Target, a bacterial HicB family antitoxin from a type II toxin-antitoxin system: MRSDLEYYMKLEYPCEITPLPPELGRGYEACIPQLGRYAFVATGKTVEEALQNLEIRKKKLFEKYLDEGIEIPEPKLEKPQSYSGKFALRMPVELHKELAEGAKASRMSLNSYLIYLLTKYHGREVYLRQFERILRRVENLERKLIREFD

Starting design, a 92-residue minibinder: GKLDKKIKKKLVKKMVEVALAKPSTYKARLALFKFRKAAKKARKDLKDDGDDDDEIDALDDLVDRFAIIMAQFERKGSDDIDELVEDIKALL

Predicted structure:
């Protein structure tokens, strides 16, 4: 086994195990969410078999990643958390003053004013990203159409 | 490594169905199950017909290419499903 492959195969990636209903073949599905739920996935009649098959799948894909120069990310020890909607925010005193004055002028609490601004400007950022993707999609379609008429 | 166009089109269609399904949903698991079943049947049919190892290797490569596309899409955190579908269709 290659030394770089051996290094990554020894790393421990968190796995998810899901029992499968009869219409999906019964048994268990094992996957590595960080690396890709559709790619790093295997099944087995037992949890042990599913994990063994996942190990085989992982080795095969890591070999291809290394052969093609695709980066293999190292394990993240923390899973995505549910969000309470609460957090602590610290800011420069001058910004705090400006936001408090803006909230007062708008007849809103500081908290409501901040939610309003974040929703407005976060939404604009999402739209700008979507426009950039749409433009790239249009450019790709244009290239395809030119090739088809050549 | 030439895989029969009929087999390739059938599998790519099922790959697109996987890509359109929301991760961790029943629909995604069903789509993935159907894809695996179709790939396994295609591999068995090629083996039973006495086709050479090159066509079986091409099938295995197609399945692996799909896996890499999906993994990279998920890793990047992209929500551009149209781009994902185009990358999958390019396997044809």

The target site included strand residues Thr18 and Glu29, loops around Leu24 and Tyr38, a helix face from Arg57 to Glu68, and the loop after it. The binder met it mainly through its second and third helices. All structures and outcomes here were computed, and none was measured in a lab. Each round made replacements in the reference, the best design up to that point.

## Round 1: Lys76→Ala

Lys76, in the binder's third helix, had no steady target contact. Its replacement with alanine was predicted to be neutral for binding. Alanine made no steady contact either, suggesting that this side chain mattered little to the interface. The reference stayed.

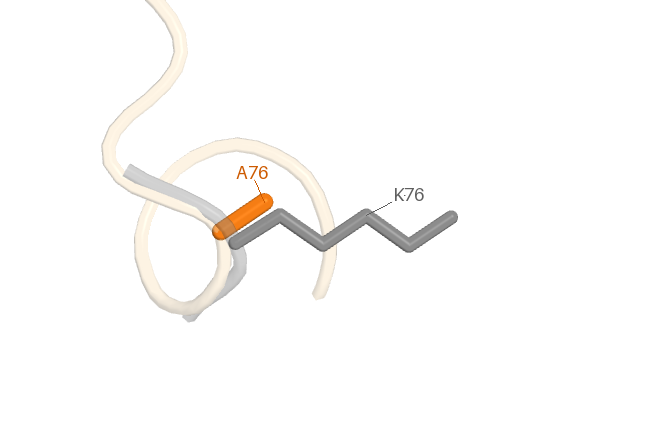
Lys76→Ala, with no target residue near enough to draw; close-ups show the old side chain in gray, the new in orange and target residues in blue. Only one of the repeated predictions is pictured each time, with dashes for its possible hydrogen bonds; some don't hold up in repeat predictions, and the text doesn't count them.

## Round 2: Arg36→Tyr and Ala71→Trp

The binder's Arg36 (second helix) grazed target Glu29, Val41 and Thr43, and its Ala71 (third helix) grazed target Leu35, Ala39 and Tyr65. Grafting both replacements onto the reference greatly loosened its predicted grip. No reliable pose emerged, and the pair was dropped. Tryptophan may have overfilled alanine's space, although tyrosine could also have contributed.

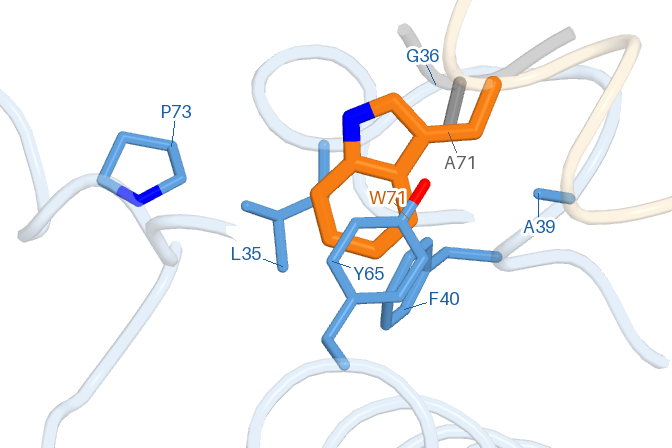
Ala71→Trp beside target Leu35, Ala39, Phe40 and Tyr65.

## Round 3: Arg29→Lys and Glu83→Gln

The binder's Arg29 (second helix) lay against and hydrogen-bonded to target Thr18, and formed a salt bridge with target Glu29. Binder Glu83 (fourth helix) had no steady contact. Once both replacements were made, the modelled interaction was strengthened, and this design became the reference.

Lys29 kept the salt bridge but left Thr18, Gln83 stayed off the interface, and binder Phe33 gained contact with target Gly25. The shorter lysine may have let the helix settle differently, but neither replacement was tested alone.

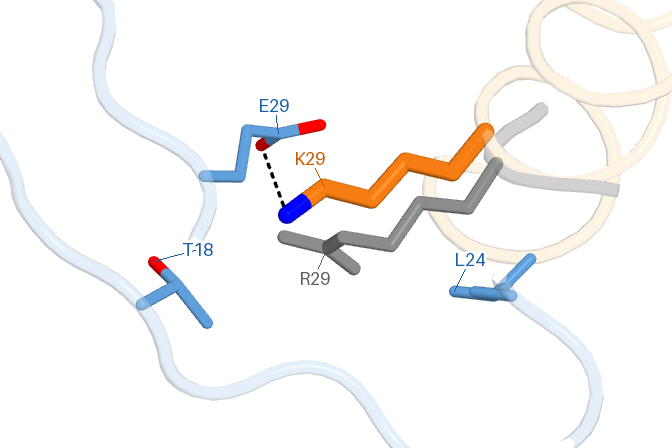
Arg29→Lys with target Thr18, Leu24 and Glu29.

## Round 4: Asp60→Glu and Glu74→Met

In the binder's third helix, Asp60 brushed target Lys60, while Glu74 rested on target Gly36 and Tyr38 and hydrogen-bonded to the backbone of Arg37 and Tyr38. With both replacements, predicted binding fell sharply, and the reference stayed.

The pose shifted, bringing binder Lys5 against distant target Phe149, and neither new residue held a steady contact. Methionine cannot match a carboxylate as an acceptor for backbone NH groups, a plausible cause that the pairing left unproven.

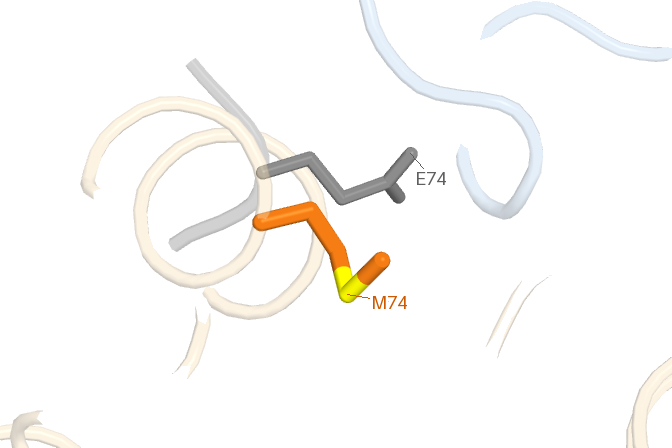
Glu74→Met, with no target residue near enough to draw.

## Round 5: Phe33→Met

Phe33, in the binder's second helix, lay against target Leu24 and Gly25. Its replacement with methionine counted as roughly neutral for predicted binding and was not kept. Methionine retained only the Leu24 contact, so a flexible hydrophobic chain apparently served about as well as a ring.

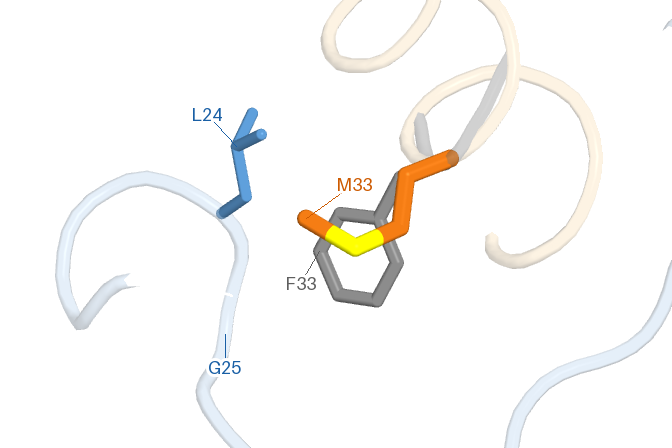
Phe33→Met with target Leu24 and Gly25.

## Round 6: Arg65→Pro and Ala71→Ser

Arg65, in the binder's third helix, formed a salt bridge with target Glu68 and sat near the similarly charged Lys64. Binder Ala71 lightly touched target Leu35, Ala39, Phe40 and Tyr65. Adding the two replacements loosened the predicted grip, so both were discarded.

In a shifted pose, Ser71 hydrogen-bonded to the target backbone at Gly36, Tyr38 and Ala39. However, Pro65 lost the Glu68 bridge, and binder Asp61 lost its bridge to target Lys64. Proline disrupts helices and may have outweighed any benefit from serine.

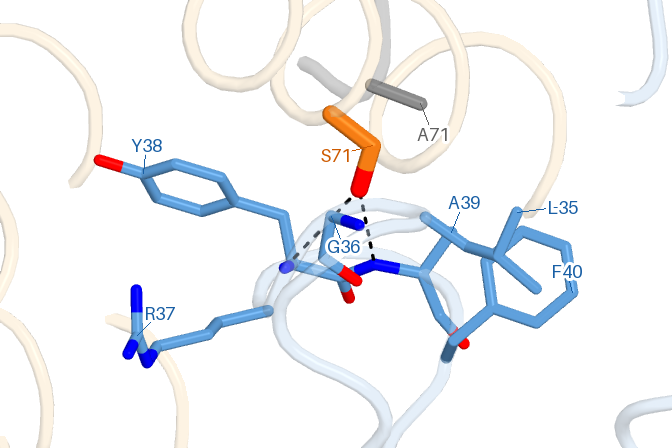
Ala71→Ser beside the target stretch from Leu35 to Phe40.

## Round 7: Ala28→Phe and Glu74→Ala

The binder's Ala28 (second helix) sat against target Tyr38, and its Glu74 held the backbone of the same loop. With both replacements in place, the computed interaction was severely undermined, and the reference stayed. The variant had no dependable pose. Phenylalanine may have crowded Tyr38, and alanine could not supply glutamate's hydrogen bonds; either might explain the loss.

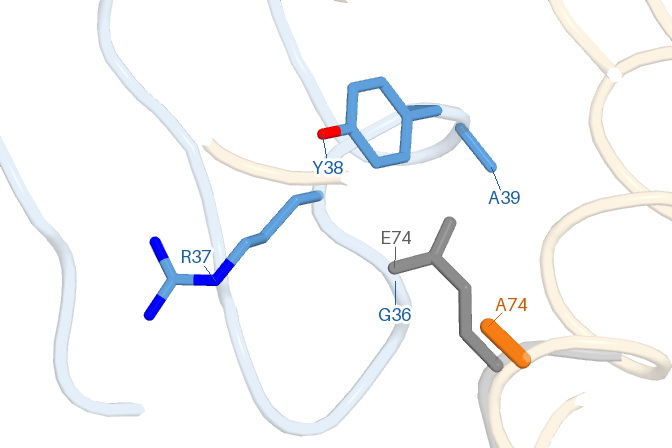
Glu74→Ala with target Gly36, Arg37, Tyr38 and Ala39.

## Round 8: Ala67→Leu

Ala67, in the binder's third helix, nestled against target Ala39 and Leu61. Leucine here brought predicted binding below the reference and was dropped.

Leu67 contacted target Tyr38 and Ala39, but the pose moved, and the binder's first helix met target Leu145 and Phe149. Tyr38 lost its contact with binder Ala28 and its hydrogen bond to binder Glu74. The extra bulk probably displaced a close fit.

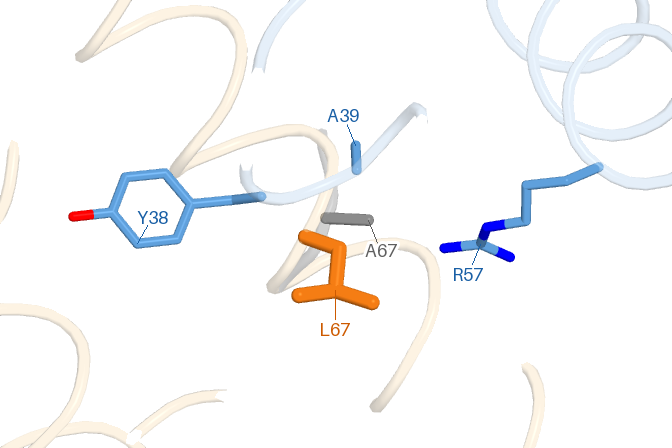
Ala67→Leu with target Tyr38, Ala39 and Arg57.

## Round 9: Ala71→Leu

This round replaced only the binder's Ala71, which skimmed target Leu35, Ala39, Phe40 and Tyr65. It rated as a heavy loss for predicted binding and was not kept. As with tryptophan, no reliable pose was found, whereas the serine variant had still docked. Alanine's light contacts probably marked a tight space with little room to fill.

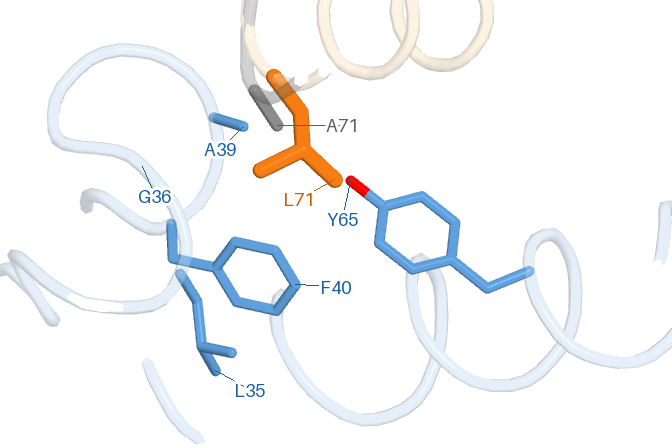
Ala71→Leu among target Leu35, Gly36, Ala39, Phe40 and Tyr65.

## Round 10: Val63→Ile and Arg75→Lys

In the binder's third helix, Val63 grazed target Arg57, while Arg75 hydrogen-bonded to the backbone of target Glu71 and rested on Pro73. Grafting in both replacements weakened the predicted hold, and the reference stayed.

Ile63 grazed Arg57 as before, but Lys75 only brushed Glu71. The likelier cause was losing arginine's flat, hydrogen-bonding guanidinium group, though this was not isolated.

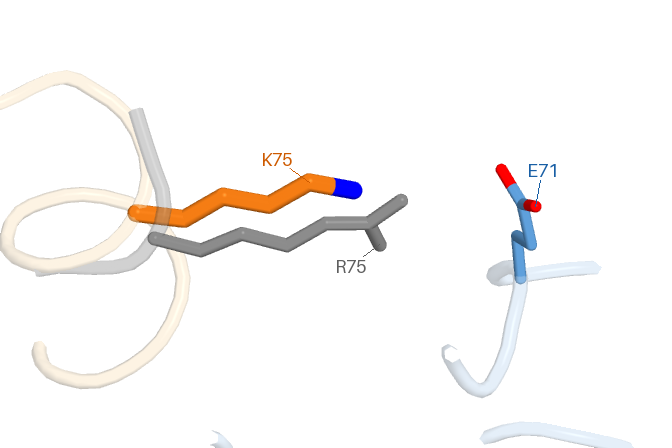
Arg75→Lys with target Glu71.

## Round 11: Lys29→Met

The binder's Lys29 formed a salt bridge with target Glu29. Once methionine took its place, the predicted interaction was badly undermined, and the replacement was dropped.

Met29 lay against target Leu24 instead, the pose shifted, and binder Phe33 left target Gly25. Since methionine is about as long as lysine, the missing positive charge was the likely cause.

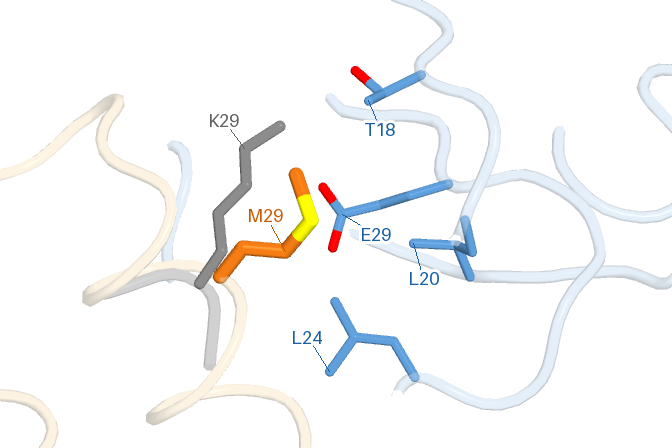
Lys29→Met with target Thr18, Leu20, Leu24 and Glu29.

## Round 12: Leu32→Trp and Met70→Ser

The binder's Leu32 (second helix) and Met70 (third helix) both pressed against target Tyr38. With the two replacements, predicted binding was down, so the reference stayed.

Trp32 still touched Tyr38, but Ser70 had no steady contact. As the pose shifted, binder Leu30 left target Leu24 and binder Glu74 lost its hydrogen bond to Tyr38. Enlarging one neighbor and shrinking another may have spoiled the fit around the ring.

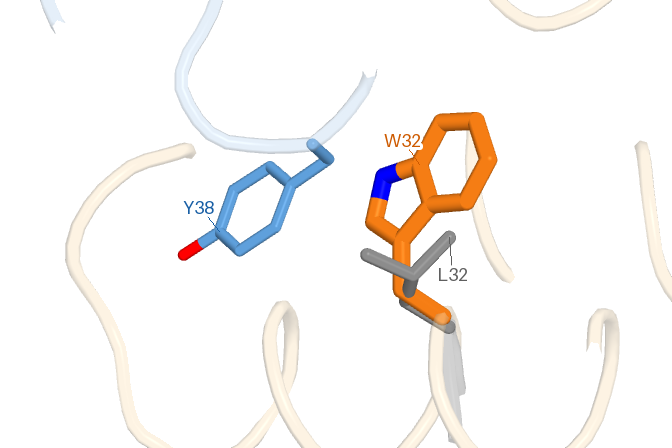
Leu32→Trp with target Tyr38.

## Round 13: Lys22→Leu

Lys22, at the end of the binder's first helix, made only glancing contact with target Tyr38. Its replacement with leucine was a predicted gain for binding and gave the new reference.

Leu22 packed against Tyr38, and binder Arg36 gained a hydrogen bond to the backbone of target Val41. A branched hydrophobic side chain probably covered the aromatic ring better than charged, flexible lysine.

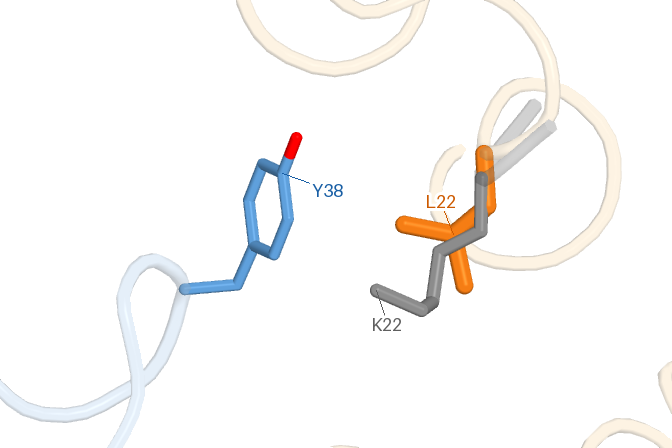
Lys22→Leu with target Tyr38.

## Round 14: Lys29→Leu and Arg65→Tyr

The binder's Lys29 and Arg65 formed salt bridges with target Glu29 and Glu68, respectively. Introducing both replacements greatly loosened the modelled grip, and neither was kept.

Leu29 lay against Glu29, while Tyr65 contacted target Lys64 and hydrogen-bonded to Glu68. These contacts apparently could not make up for the lost charge pairs. The result echoed methionine at position 29, leaving tyrosine's share unclear.

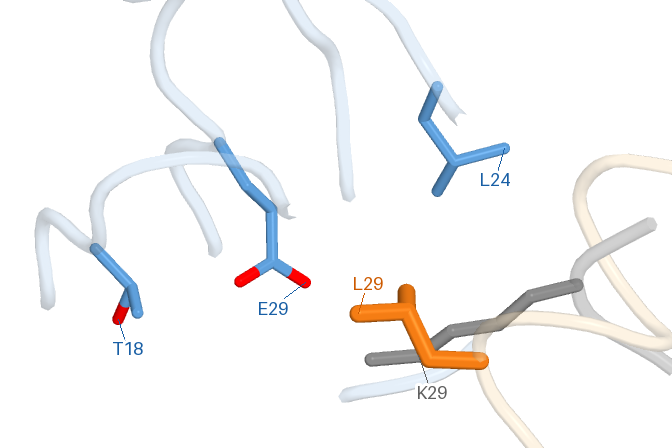
Lys29→Leu with target Thr18, Leu24 and Glu29.

## Round 15: Leu30→Tyr and Glu74→Lys

The binder's Leu30 (second helix) touched target Leu24. Its Glu74 lay along target Gly36 to Tyr38, hydrogen-bonding to the backbone. After both replacements, the predicted interaction was weaker, and the reference stayed.

Tyr30 kept the Leu24 contact, but Lys74 touched only Gly36, and binder Tyr26 lost its hydrogen bond to target Glu23. Lysine cannot accept backbone hydrogen bonds, which fitted the other losses at position 74, though each involved a second replacement.

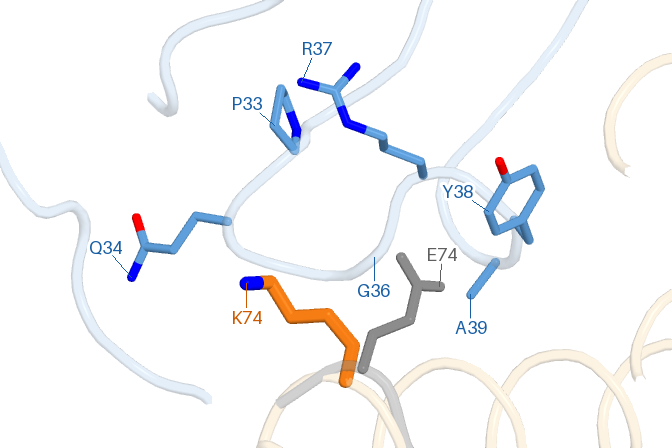
Glu74→Lys with target Gly36, Arg37, Tyr38 and Ala39.

## Round 16: Asp87→Asn

Asp87, in the binder's fourth helix, made no steady target contact. With asparagine, predicted binding was about flat, and the reference stayed. Asn87 also remained off the interface, which probably explained the indifference, although binder Arg65 gained contact with target Lys64.

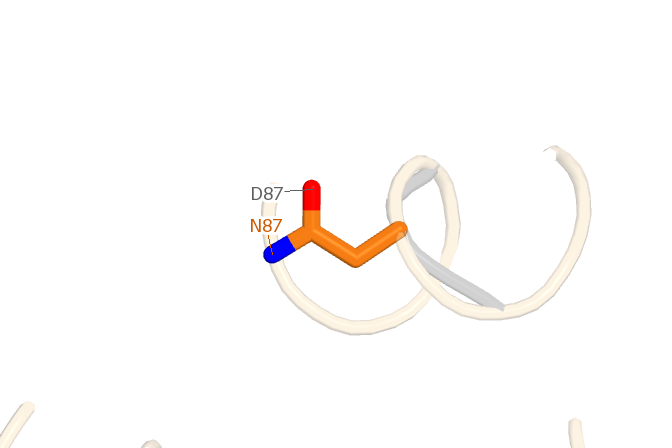
Asp87→Asn, with no target residue near enough to draw.

## Final design

The best design came from round 13 and carried Lys22→Leu, Arg29→Lys and Glu83→Gln. Its interface was modelled with confidence, and it was predicted to bind far better than the start.

Final sequence: GKLDKKIKKKLVKKMVEVALALPSTYKAKLALFKFRKAAKKARKDLKDDGDDDDEIDALDDLVDRFAIIMAQFERKGSDDIDQLVEDIKALL

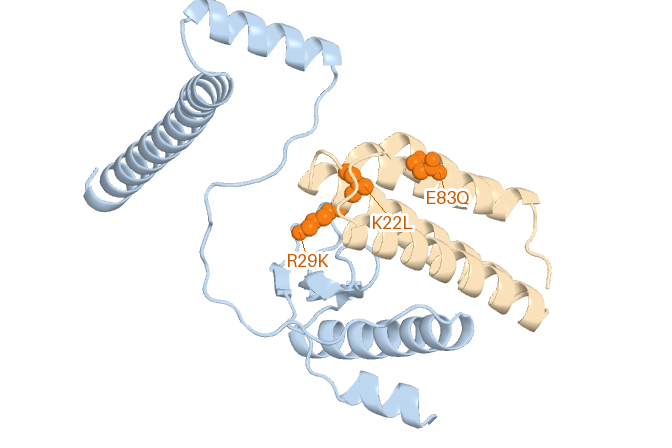
The final complex, with the target in pale blue, the binder in pale orange and the side chains changed from the start as orange spheres.

The predictions favored hydrophobic cover for target Tyr38, supplied by binder Leu22, Ala28, Leu32 and Met70. Target Leu24 suited binder Leu30 and either phenylalanine or methionine at 33. Binder positions 67 and 71 needed small side chains, and 29 needed a positive charge opposite target Glu29.

Paired replacements suggested, less firmly, keeping binder Glu74 for the target's Arg37–Tyr38 backbone, Arg75 for target Glu71 and Pro73, and Arg65 for target Glu68. Binder Asp61 and Asp64, paired with the target's basic helix face, and Ile68, against target Tyr65, also carried the interface but were never varied. The predictions argued against adding bulk at the tight alanines, trading salt bridges for hydrophobic contact and, tentatively, placing proline within the third helix.